Designing an antibody Fv against a Neisseriaceae DUF2004 domain-containing protein

Target sequence: MSVQHSYFQTLSTDGFDGDIDVCWEQELHVGGNSPRVALWAGSDADLTAATLDAFAAFLARLNEADQAARAAIAAYLVGDGEYISLHAEEIEDAAYPQEPAAFAQAMQLTNIGLWASNPNGGDGEAEPIVMDYNIDPERSDQILAVKIDLGGKIIGIDWES

Starting Fv (VH and VL): VH: EVQLVESGGGLVQPGGSLRLSCAASGFNLLFYRMHWVRQAPGQGLEWVAYIKPYLGKTSYADSVKGRFTISADTSKNTAYLQMNSLRAEDTAVYYCARDGDYDSSGKPLTFIAYWGQGTLVTVSS VL: DIQMTQSPSSLSASVGDRVTITCRASQSIRNALAWYQQKPGKAPKLLIYSASSLQSGVPSRFSGSRSGTDFTLTISSLQPEDFATYYCQQHGILISPRTFGQGTKVEIK

Predicted structure:
């Protein structure tokens, strides 16, 4: 079976056998970065019109979402500067900004996850939209993941690896 | 109740091939870095490879590059190590392992926190 | 790659002794060092992570500390079940191998 949507066109989870996998992806351009955007789903039933419309609305305002995410990162870094100090110490000759707002602006947006299916199952809080930022993707595996709900509200930032 | 169970070890001739499996339970393998670590008889621990399935990233020790391939099948929640062109010095117990979750301040734990029981690979003529 | 130099390679001590094992990193890794215990025929067991954090279920006689690139595992009062080989491992943020020290065998007399 397949699901039709005006923005994503034809989507299908055929052959996923209940596993969550990528059913749509593109490289988009935002704020000088070219993140890979991927839509994750485990079944066609999770690809509801309401969810897909919310993802399309988020992508339609991606420049604004990026600015809001970097502002949230800056606030996170004011409260906890360890991500900055860790990279300054462990990566020799790094010339990253030290001030949180400048650092957040220098971070690279590498990935955006659109989660139609909840990878934590039905019991965990859904984090349907995730923007992954890294100060130096070629040398660091440390990500600040900005978690966003279907209404476009930032619900948290997680330091991931 | 993270559990890792290795299988597929055995006796193989030099130049031969063998595929190790690591069945994972208690977590979604898609989101965790999975490692293989080996230990030759009477020797120390040697890291072999990792995969982060979500990002599709892999890394290998120089001693195995071009001969070993790490992979994952998320539908079976299982990681694999395909070992080709085996040599006598590849004789070891092979452990499957996983990184930690997060510390109390919310930072990712990049050390190996969970280990399987190991599976013995013997390469001899 | 970051090299981990662990010392001593072996030691003998009596029950009740204070035992100290050291590990030196070839460059700064901040607190990104773990200590493992391995008994014969068994998988390694995590003791200490992030230089000084005690893993759940590990006895409080084990502790870790850092001074610059020098890291120390201390067993405050050696017990018979502490006979094992101990390994340090660096776990820094660079996209690089997770390097182990060569190990320290602790023998109880």
């Amino acid at each position: 079976m397949s699901v039709q949507h005006s923005y994503f066109q034809t989507l299908s989870t055929d052959g996923f056998d209940g596993d969550i996998d990528v059913c749509w992806e593109q490289e988009l351009h935002v704020g000088g970065n070219s993140p890979r955007v991927a839509l994750w789903a485990g079944s066609d039933a999770d690809l509801t019109a309401a969810t897909l419309d919310a993802f399309a609305a988020f992508l339609a305002r991606l420049n604004e979402a990026d600015q809001a995410a970097r502002a949230a990162i800056a606030a996170y870094l004011v409260g906890d500067g360890e991500y900055i100090s860790l990279h300054a110490e462990e990566i020799e000759d790094a010339a990253y900004p030290q001030e949180p707002a400048a650092f957040a602006q220098a971070m690279q947006l590498t990935n955006i996850g659109l989660w139609a299916s909840n990878p934590n199952g039905g019991d965990g809080e859904a984090e349907p939209i995730v923007m992954d930022y890294n100060i130096d993707p070629e040398r660091s595996d440390q990500i600040l993941a900005v978690k966003i709900d279907l209404g476009g509200k930032i619900i948290g930032i997680d330091w991931e690896s | 109740e993270v559990q890792l169970v290795e299988s597929g070890g055995g006796l193989v001739q030099p130049g031969g091939s063998l595929r190790l499996s690591c069945a994972a339970s208690g977590f979604n393998l898609l989101f965790y870095r999975m490692h293989w670590v080996r230990q030759a008889p009477g020797q120390g621990l040697e890291w072999v490879a990792y995969i982060k399935p979500y990002l599709g990233k892999t890394s290998y020790a120089d001693s195995v590059k071009g001969r070993f391939t790490i992979s994952a099948d998320t539908s079976k929640n299982t990681a694999y190590l395909q070992m080709n062109s085996l040599r006598a010095e590849d004789t070891a117990v092979y452990y499957c392992a996983r990184d930690g979750d997060y510390d109390s301040s919310g930072k990712p734990l990049t050390f190996i926190a969970y280990w399987g029981q190991g599976t013995l690979v013997t390469v001899s003529s | 790659d970051i090299q981990m130099t662990q010392s001593p390679s072996s030691l003998s001590a009596s029950v009740g002794d204070r035992v100290t094992i050291t590990c030196r990193a070839s460059q700064s890794i901040r607190n990104a060092l773990a200590w493992y215990q391995q008994k014969p025929g068994k998988a390694p067991k995590l003791l200490i992570y992030s230089a000084s954090s005690l893993q759940s279920g590990v006895p409080s006689r084990f502790s870790g500390s850092r001074s610059g690139t020098d890291f120390t595992l201390t067993i405050s009062s050696l017990q018979p079940e502490d006979f094992a080989t101990y390994y340090c491992q660096q776990h820094g943020i660079l996209i690089s191998p997770r390097t182990f020290g060569q190990g320290t065998k602790v023998e109880i007399k």

The site combines an aromatic strand surface (W40, W115), an acidic helical face (E82 to E90), a loop carrying D141, and the C-terminal W159, E160 and S161. The heavy chain covers the tryptophans and the terminus, the light chain lies along the helical face, and both reach D141.

Antibody residues carry H: or L:, target residues have no prefix, and numbering is sequential along each chain. The parent sequence is the best design so far. All structures and binding effects here are computed estimates that experiments would still have to confirm.

Variant 1. H:F31->Y + H:Y54->L probably impairs binding severely, according to the prediction. In the parent sequence, H:F31 of CDR-H1 rests against W115 and P119, and H:Y54 of CDR-H2 against W40 and W115. The variant has no reliable modelled pose, so its contacts cannot explain the result. Both changes are dropped.

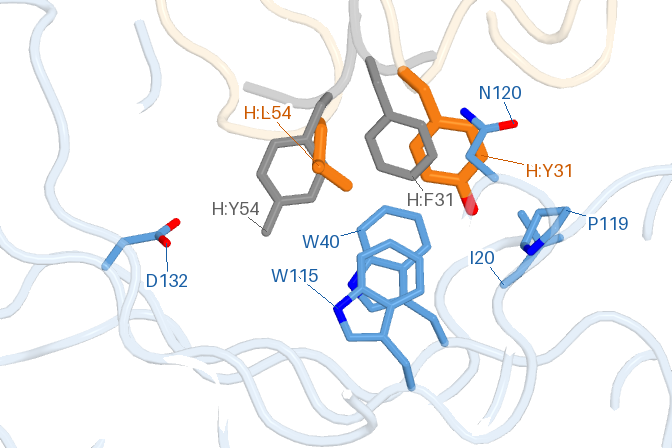
H:Y54->L and H:F31->Y near W40, W115, P119 and D132, with old side chains gray, new ones orange and target residues blue. Only one of the repeated predictions is pictured each time, with dashes for its possible hydrogen bonds; only those that persist from model to model count as bonds in the text.

Variant 2. H:R33->V + H:Y54->F + H:Y102->S + L:I29->V appears to weaken predicted binding greatly. Valine loses the CDR-H1 salt bridge to D141, although H:K52 takes one up. Phenylalanine keeps W115 but leaves W40, serine in CDR-H3 gives up E160, and L:29 stays peripheral. Any of these losses could matter, and the parent sequence stays.

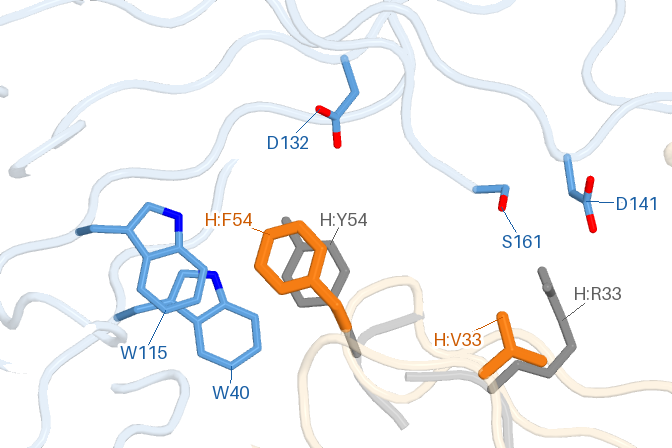
H:Y54->F and H:R33->V with W40, W115, D132 and D141.

Variant 3. L:R30->Y against the parent sequence is a tie in predicted binding. This CDR-L1 tyrosine lies against L86, E89 and E90 but cannot keep arginine's salt bridge to E89. Either the bridge is worth little or extra packing by L:I93 and L:L94 compensates. Arginine stays.

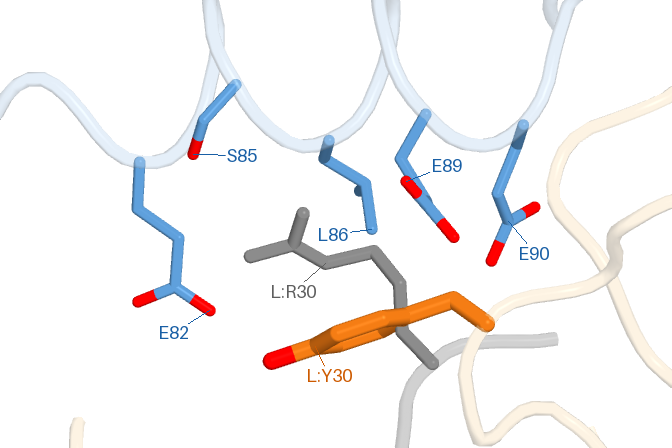
L:R30->Y beside L86, E89 and E90.

Variant 4. H:G56->R probably improves binding, going by the model. Glycine at this CDR-H2 position has no stable contact, whereas arginine forms a salt bridge with E25 and leans on R36. Reaching unused strand surface seems to outweigh the like charge of R36. This becomes the parent sequence.

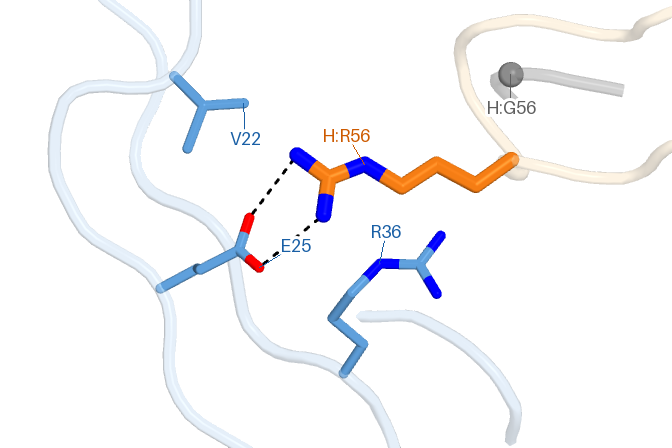
H:G56->R with V22, E25 and R36.

Variant 5. H:Y54->F appears to impair modelled binding badly. In the current parent sequence, tyrosine sits against W40, W115 and D132 and hydrogen bonds to D132. Phenylalanine keeps the tryptophans but loses the aspartate. Only a hydroxyl has been removed, which suggests that D132 needs a polar partner here. Tyrosine stays.

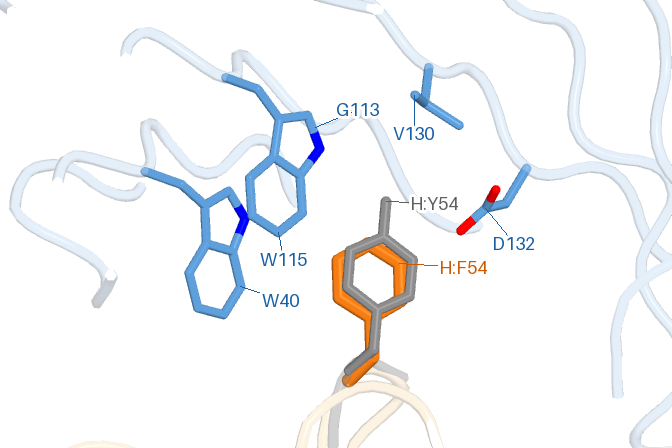
H:Y54->F among W40, W115 and D132.

Variant 6. H:K57->R + H:T110->Y + L:N31->Y + L:I93->F comes out level with the parent sequence in predicted binding. H:57 keeps its hydrogen bond to the P137 backbone, and H:110 still only grazes Q142 and S161. L:Y31 gains a hydrogen bond to E82, while L:F93 in CDR-L3 loses H87 and a backbone hydrogen bond to E90. Gains and losses may cancel, and nothing is kept.

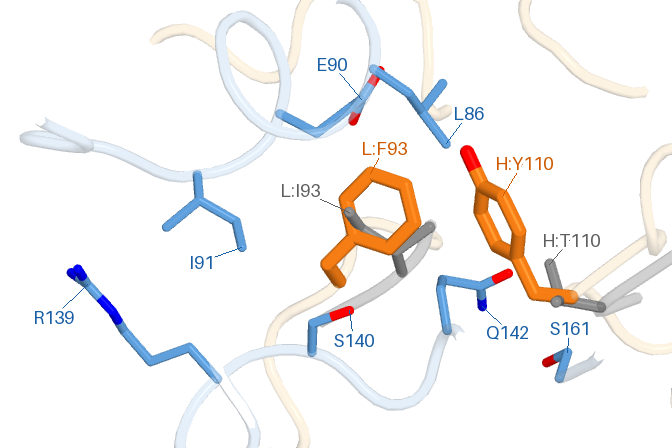
L:I93->F and H:T110->Y with L86, E90, Q142 and S161.

Variant 7. H:Y54->R + L:I93->L probably strengthens binding in the model. Arginine leaves W40 but keeps W115 and forms salt bridges with D132 and E160, while H:R56 settles onto V22 and W40. Leucine retains L86 and E90 but loses H87 and Q142. A positive charge between acidic residues is the likelier source of the gain, though it is not tested alone. Both changes carry forward.

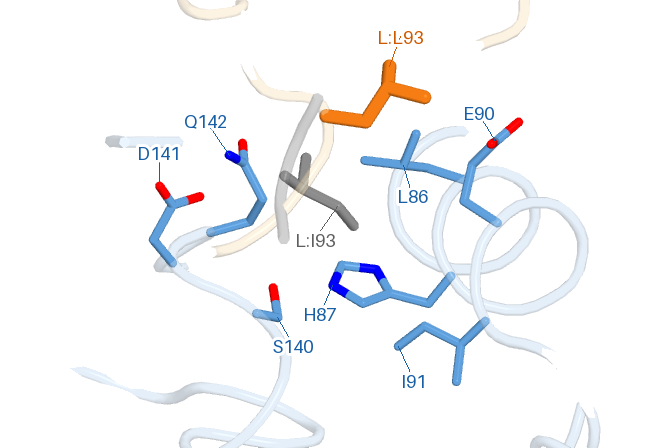
L:I93->L with L86, H87, E90 and Q142.

Variant 8. L:I95->Q appears to have no real effect on predicted binding. Isoleucine in CDR-L3 lies along R139, S140 and D141, and glutamine keeps only D141. Hydrophobic packing on this polar loop seems to count for little. The parent sequence stays.

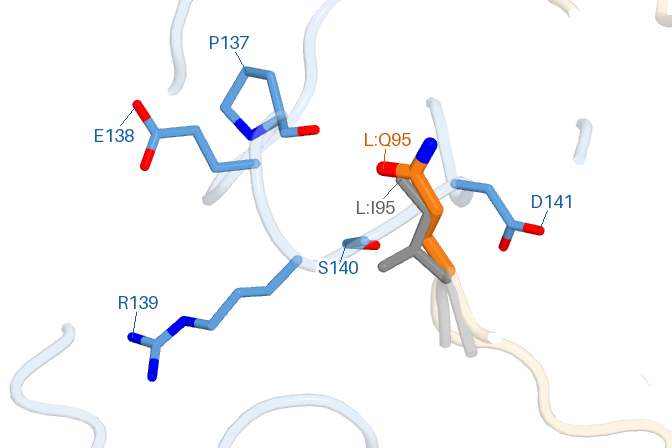
L:I95->Q beside R139, S140 and D141.

Variant 9. L:R30->G versus the parent sequence is another predicted tie. Glycine gives up the packing on L86 and the salt bridges to E89 and E90, while L:S28 picks up E92. As with tyrosine, the charge looks dispensable, perhaps because exposed salt bridges compete with water. The change is not adopted.

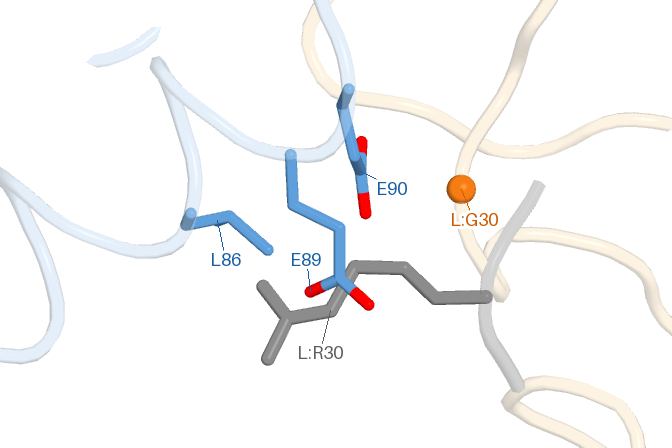
L:R30->G with L86, E89 and E90.

Variant 10. H:R56->F + L:S28->L + L:L93->I + L:I95->Q probably improves binding, by the computed estimate. Phenylalanine trades the E25 salt bridge for broad contact with V22, R36, A38 and W40, a plausible fit for a neutral ring. The restored L:I93 regains H87 and Q142 and adds I91. L:Q95 hydrogen bonds to the R139 and S140 backbone, and L:L28 hardly reaches E90. Glutamine alone was neutral, but the credit cannot otherwise be divided. All four enter the parent sequence.

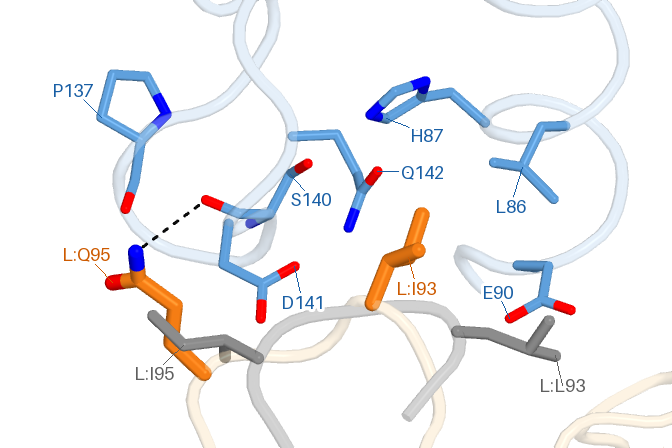
L:L93->I and L:I95->Q with L86, H87, E90, S140 and D141.

Variant 11. H:R54->N + H:F56->Y + H:Y102->R + L:R30->S appears to reduce predicted binding. Asparagine, short and neutral, loses the salt bridges to D132 and E160, and tyrosine keeps only R36 of phenylalanine's patch. H:R102 gains a hydrogen bond to the W159 backbone, while L:S30 loses L86 and the E89 bridge. Since L:30 has tolerated other changes, the CDR-H2 losses are the main suspects. None is kept.

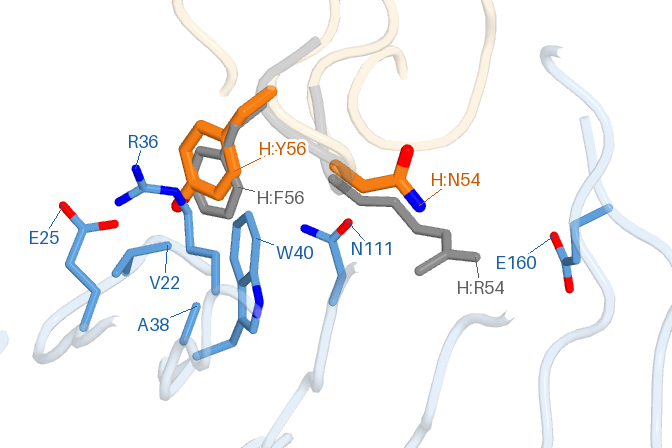
H:F56->Y and H:R54->N with V22, R36, A38, W40 and E160.

Variant 12. H:R54->L + L:Q95->N against the parent sequence gives the parent a large predicted advantage. Leucine contacts W40 and W115 but cannot pair with D132 or E160. Asparagine still hydrogen bonds to the loop backbone, at P137 and R139. The likely problem echoes H:Y54->F, with hydrophobic contact failing to replace a partner for D132. Both changes are dropped.

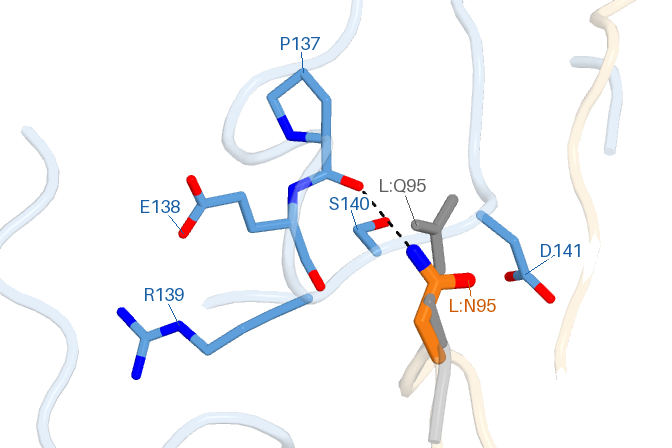
L:Q95->N along the loop from P137 to D141.

Variant 13. H:R33->G + H:G106->L + L:G92->L + L:R98->Y probably impairs binding, as modelled. H:R33 and L:R98 of CDR-L3 both form salt bridges with D141, and neither replacement can. H:33 also loses its hydrogen bond to S161. L:L92 adds packing on E90, and H:L106 finds no lasting contact. Removing the partners of D141 plausibly explains the drop, and the parent sequence stays.

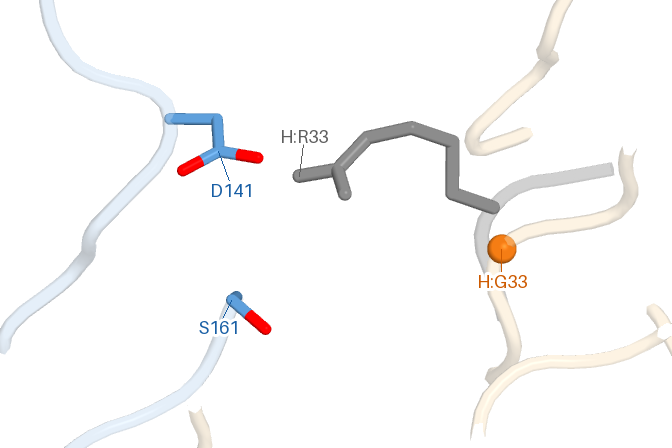
H:R33->G with D141 and S161.

Variant 14. H:P108->T + H:T110->N + L:Q27->N + L:R30->N appears to leave predicted binding about the same. In CDR-H3, threonine swaps proline's packing on W159, E160 and S161 for hydrogen bonds with S161, which H:N110 also touches. The light-chain asparagines make little or no contact. Polar contacts may make up for the lost packing, but nothing carries forward.

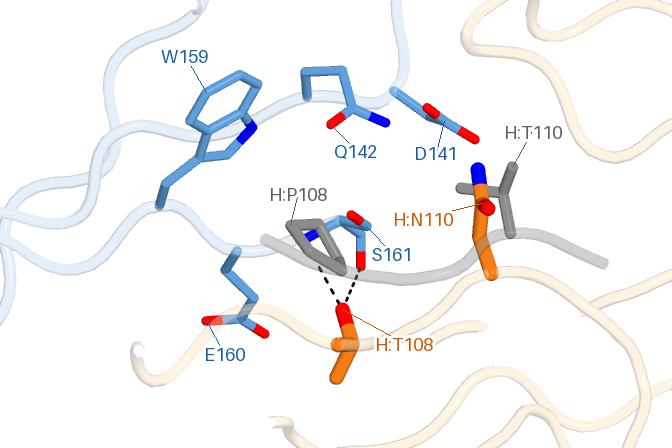
H:P108->T and H:T110->N with W159, E160 and S161.

Variant 15. H:Y102->K versus the parent sequence gives the variant the advantage in predicted binding. Tyrosine in CDR-H3 only skims the terminal residues, whereas lysine hydrogen bonds to the W159 backbone. Its charge may also suit nearby D158 and E160. Arginine made the same bond in variant 11, where other changes may have masked a benefit. Lysine joins the parent sequence.

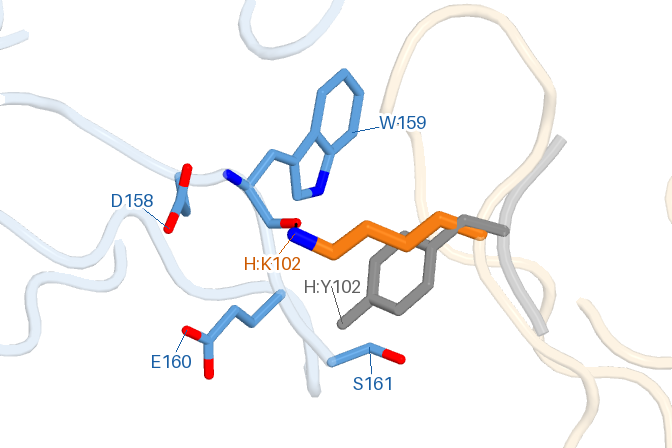
H:Y102->K beside D158, W159, E160 and S161.

Variant 16. H:N28->I probably makes no difference to computed binding. Isoleucine in CDR-H1 rests on P119, which asparagine only brushes, but this extra contact seems too peripheral to matter. Asparagine stays.

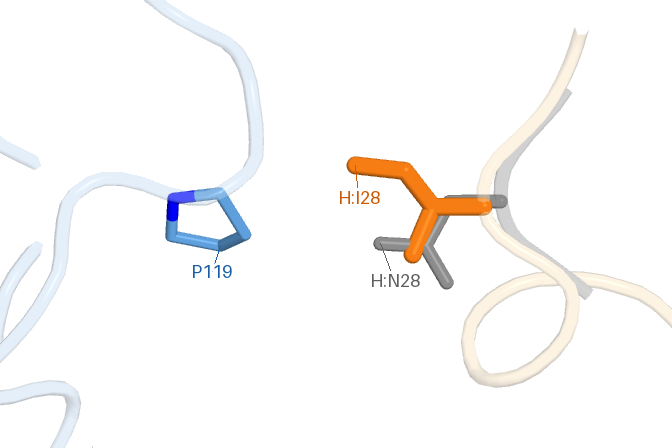
H:N28->I next to P119.

Variant 17. L:I29->L appears to have no effect on predicted binding. Both side chains at this CDR-L1 position scarcely reach E90, so the swap offers the target little that is new. The parent sequence stays.

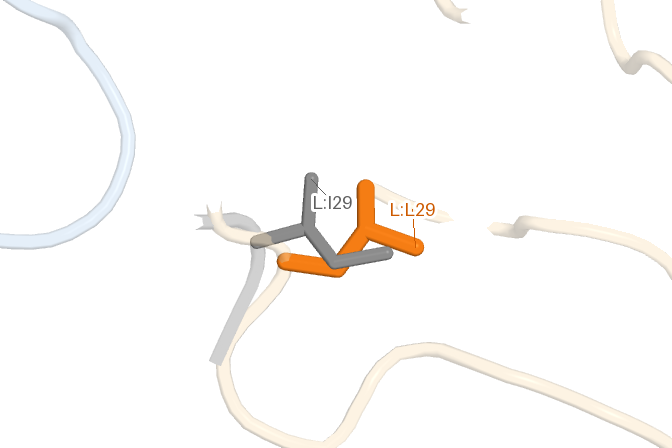
L:I29->L, with no target residue close enough to draw.

The best design overall is variant 15, which has a confidently modelled interface and is predicted to bind far better than the start. Its net changes are H:Y54->R + H:G56->F + H:Y102->K + L:S28->L + L:I95->Q.

Final Fv: VH: EVQLVESGGGLVQPGGSLRLSCAASGFNLLFYRMHWVRQAPGQGLEWVAYIKPRLFKTSYADSVKGRFTISADTSKNTAYLQMNSLRAEDTAVYYCARDGDKDSSGKPLTFIAYWGQGTLVTVSS VL: DIQMTQSPSSLSASVGDRVTITCRASQLIRNALAWYQQKPGKAPKLLIYSASSLQSGVPSRFSGSRSGTDFTLTISSLQPEDFATYYCQQHGILQSPRTFGQGTKVEIK

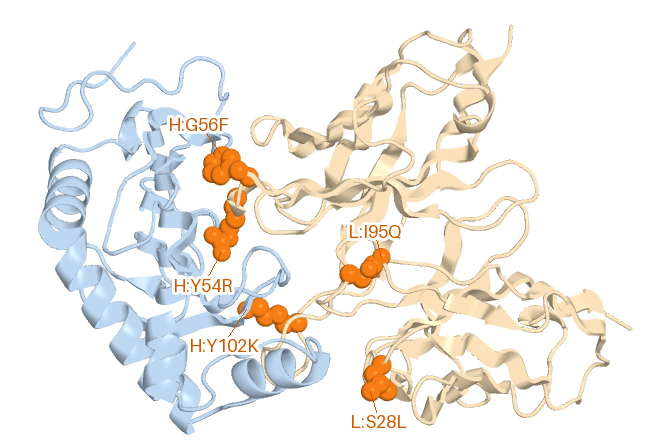
The final complex, with the target pale blue, the binder pale orange and side chains that differ from the start as orange spheres.

The predictions favor positive charges placed at particular sites: arginine at H:54 for D132 and E160, arginines at H:33 and L:98 for D141, and lysine at H:102 for the W159 backbone. They also favor a substantial side chain at H:56, with phenylalanine covering V22, R36, A38 and W40 in the best design. Around these, H:L30 and H:F31 cover the W40 and W115 surface, L:I93 lies against L86, H87 and I91, and H:K107, never varied, pairs with D80 and E82.

The clearest thing to avoid is a purely hydrophobic residue at H:54, since every variant with one is predicted to be far worse. Shortening that side chain to asparagine or removing the arginines around D141 also looks costly, though both were tried only alongside other changes. Single changes at H:28, L:29, L:30 and L:95 make little predicted difference.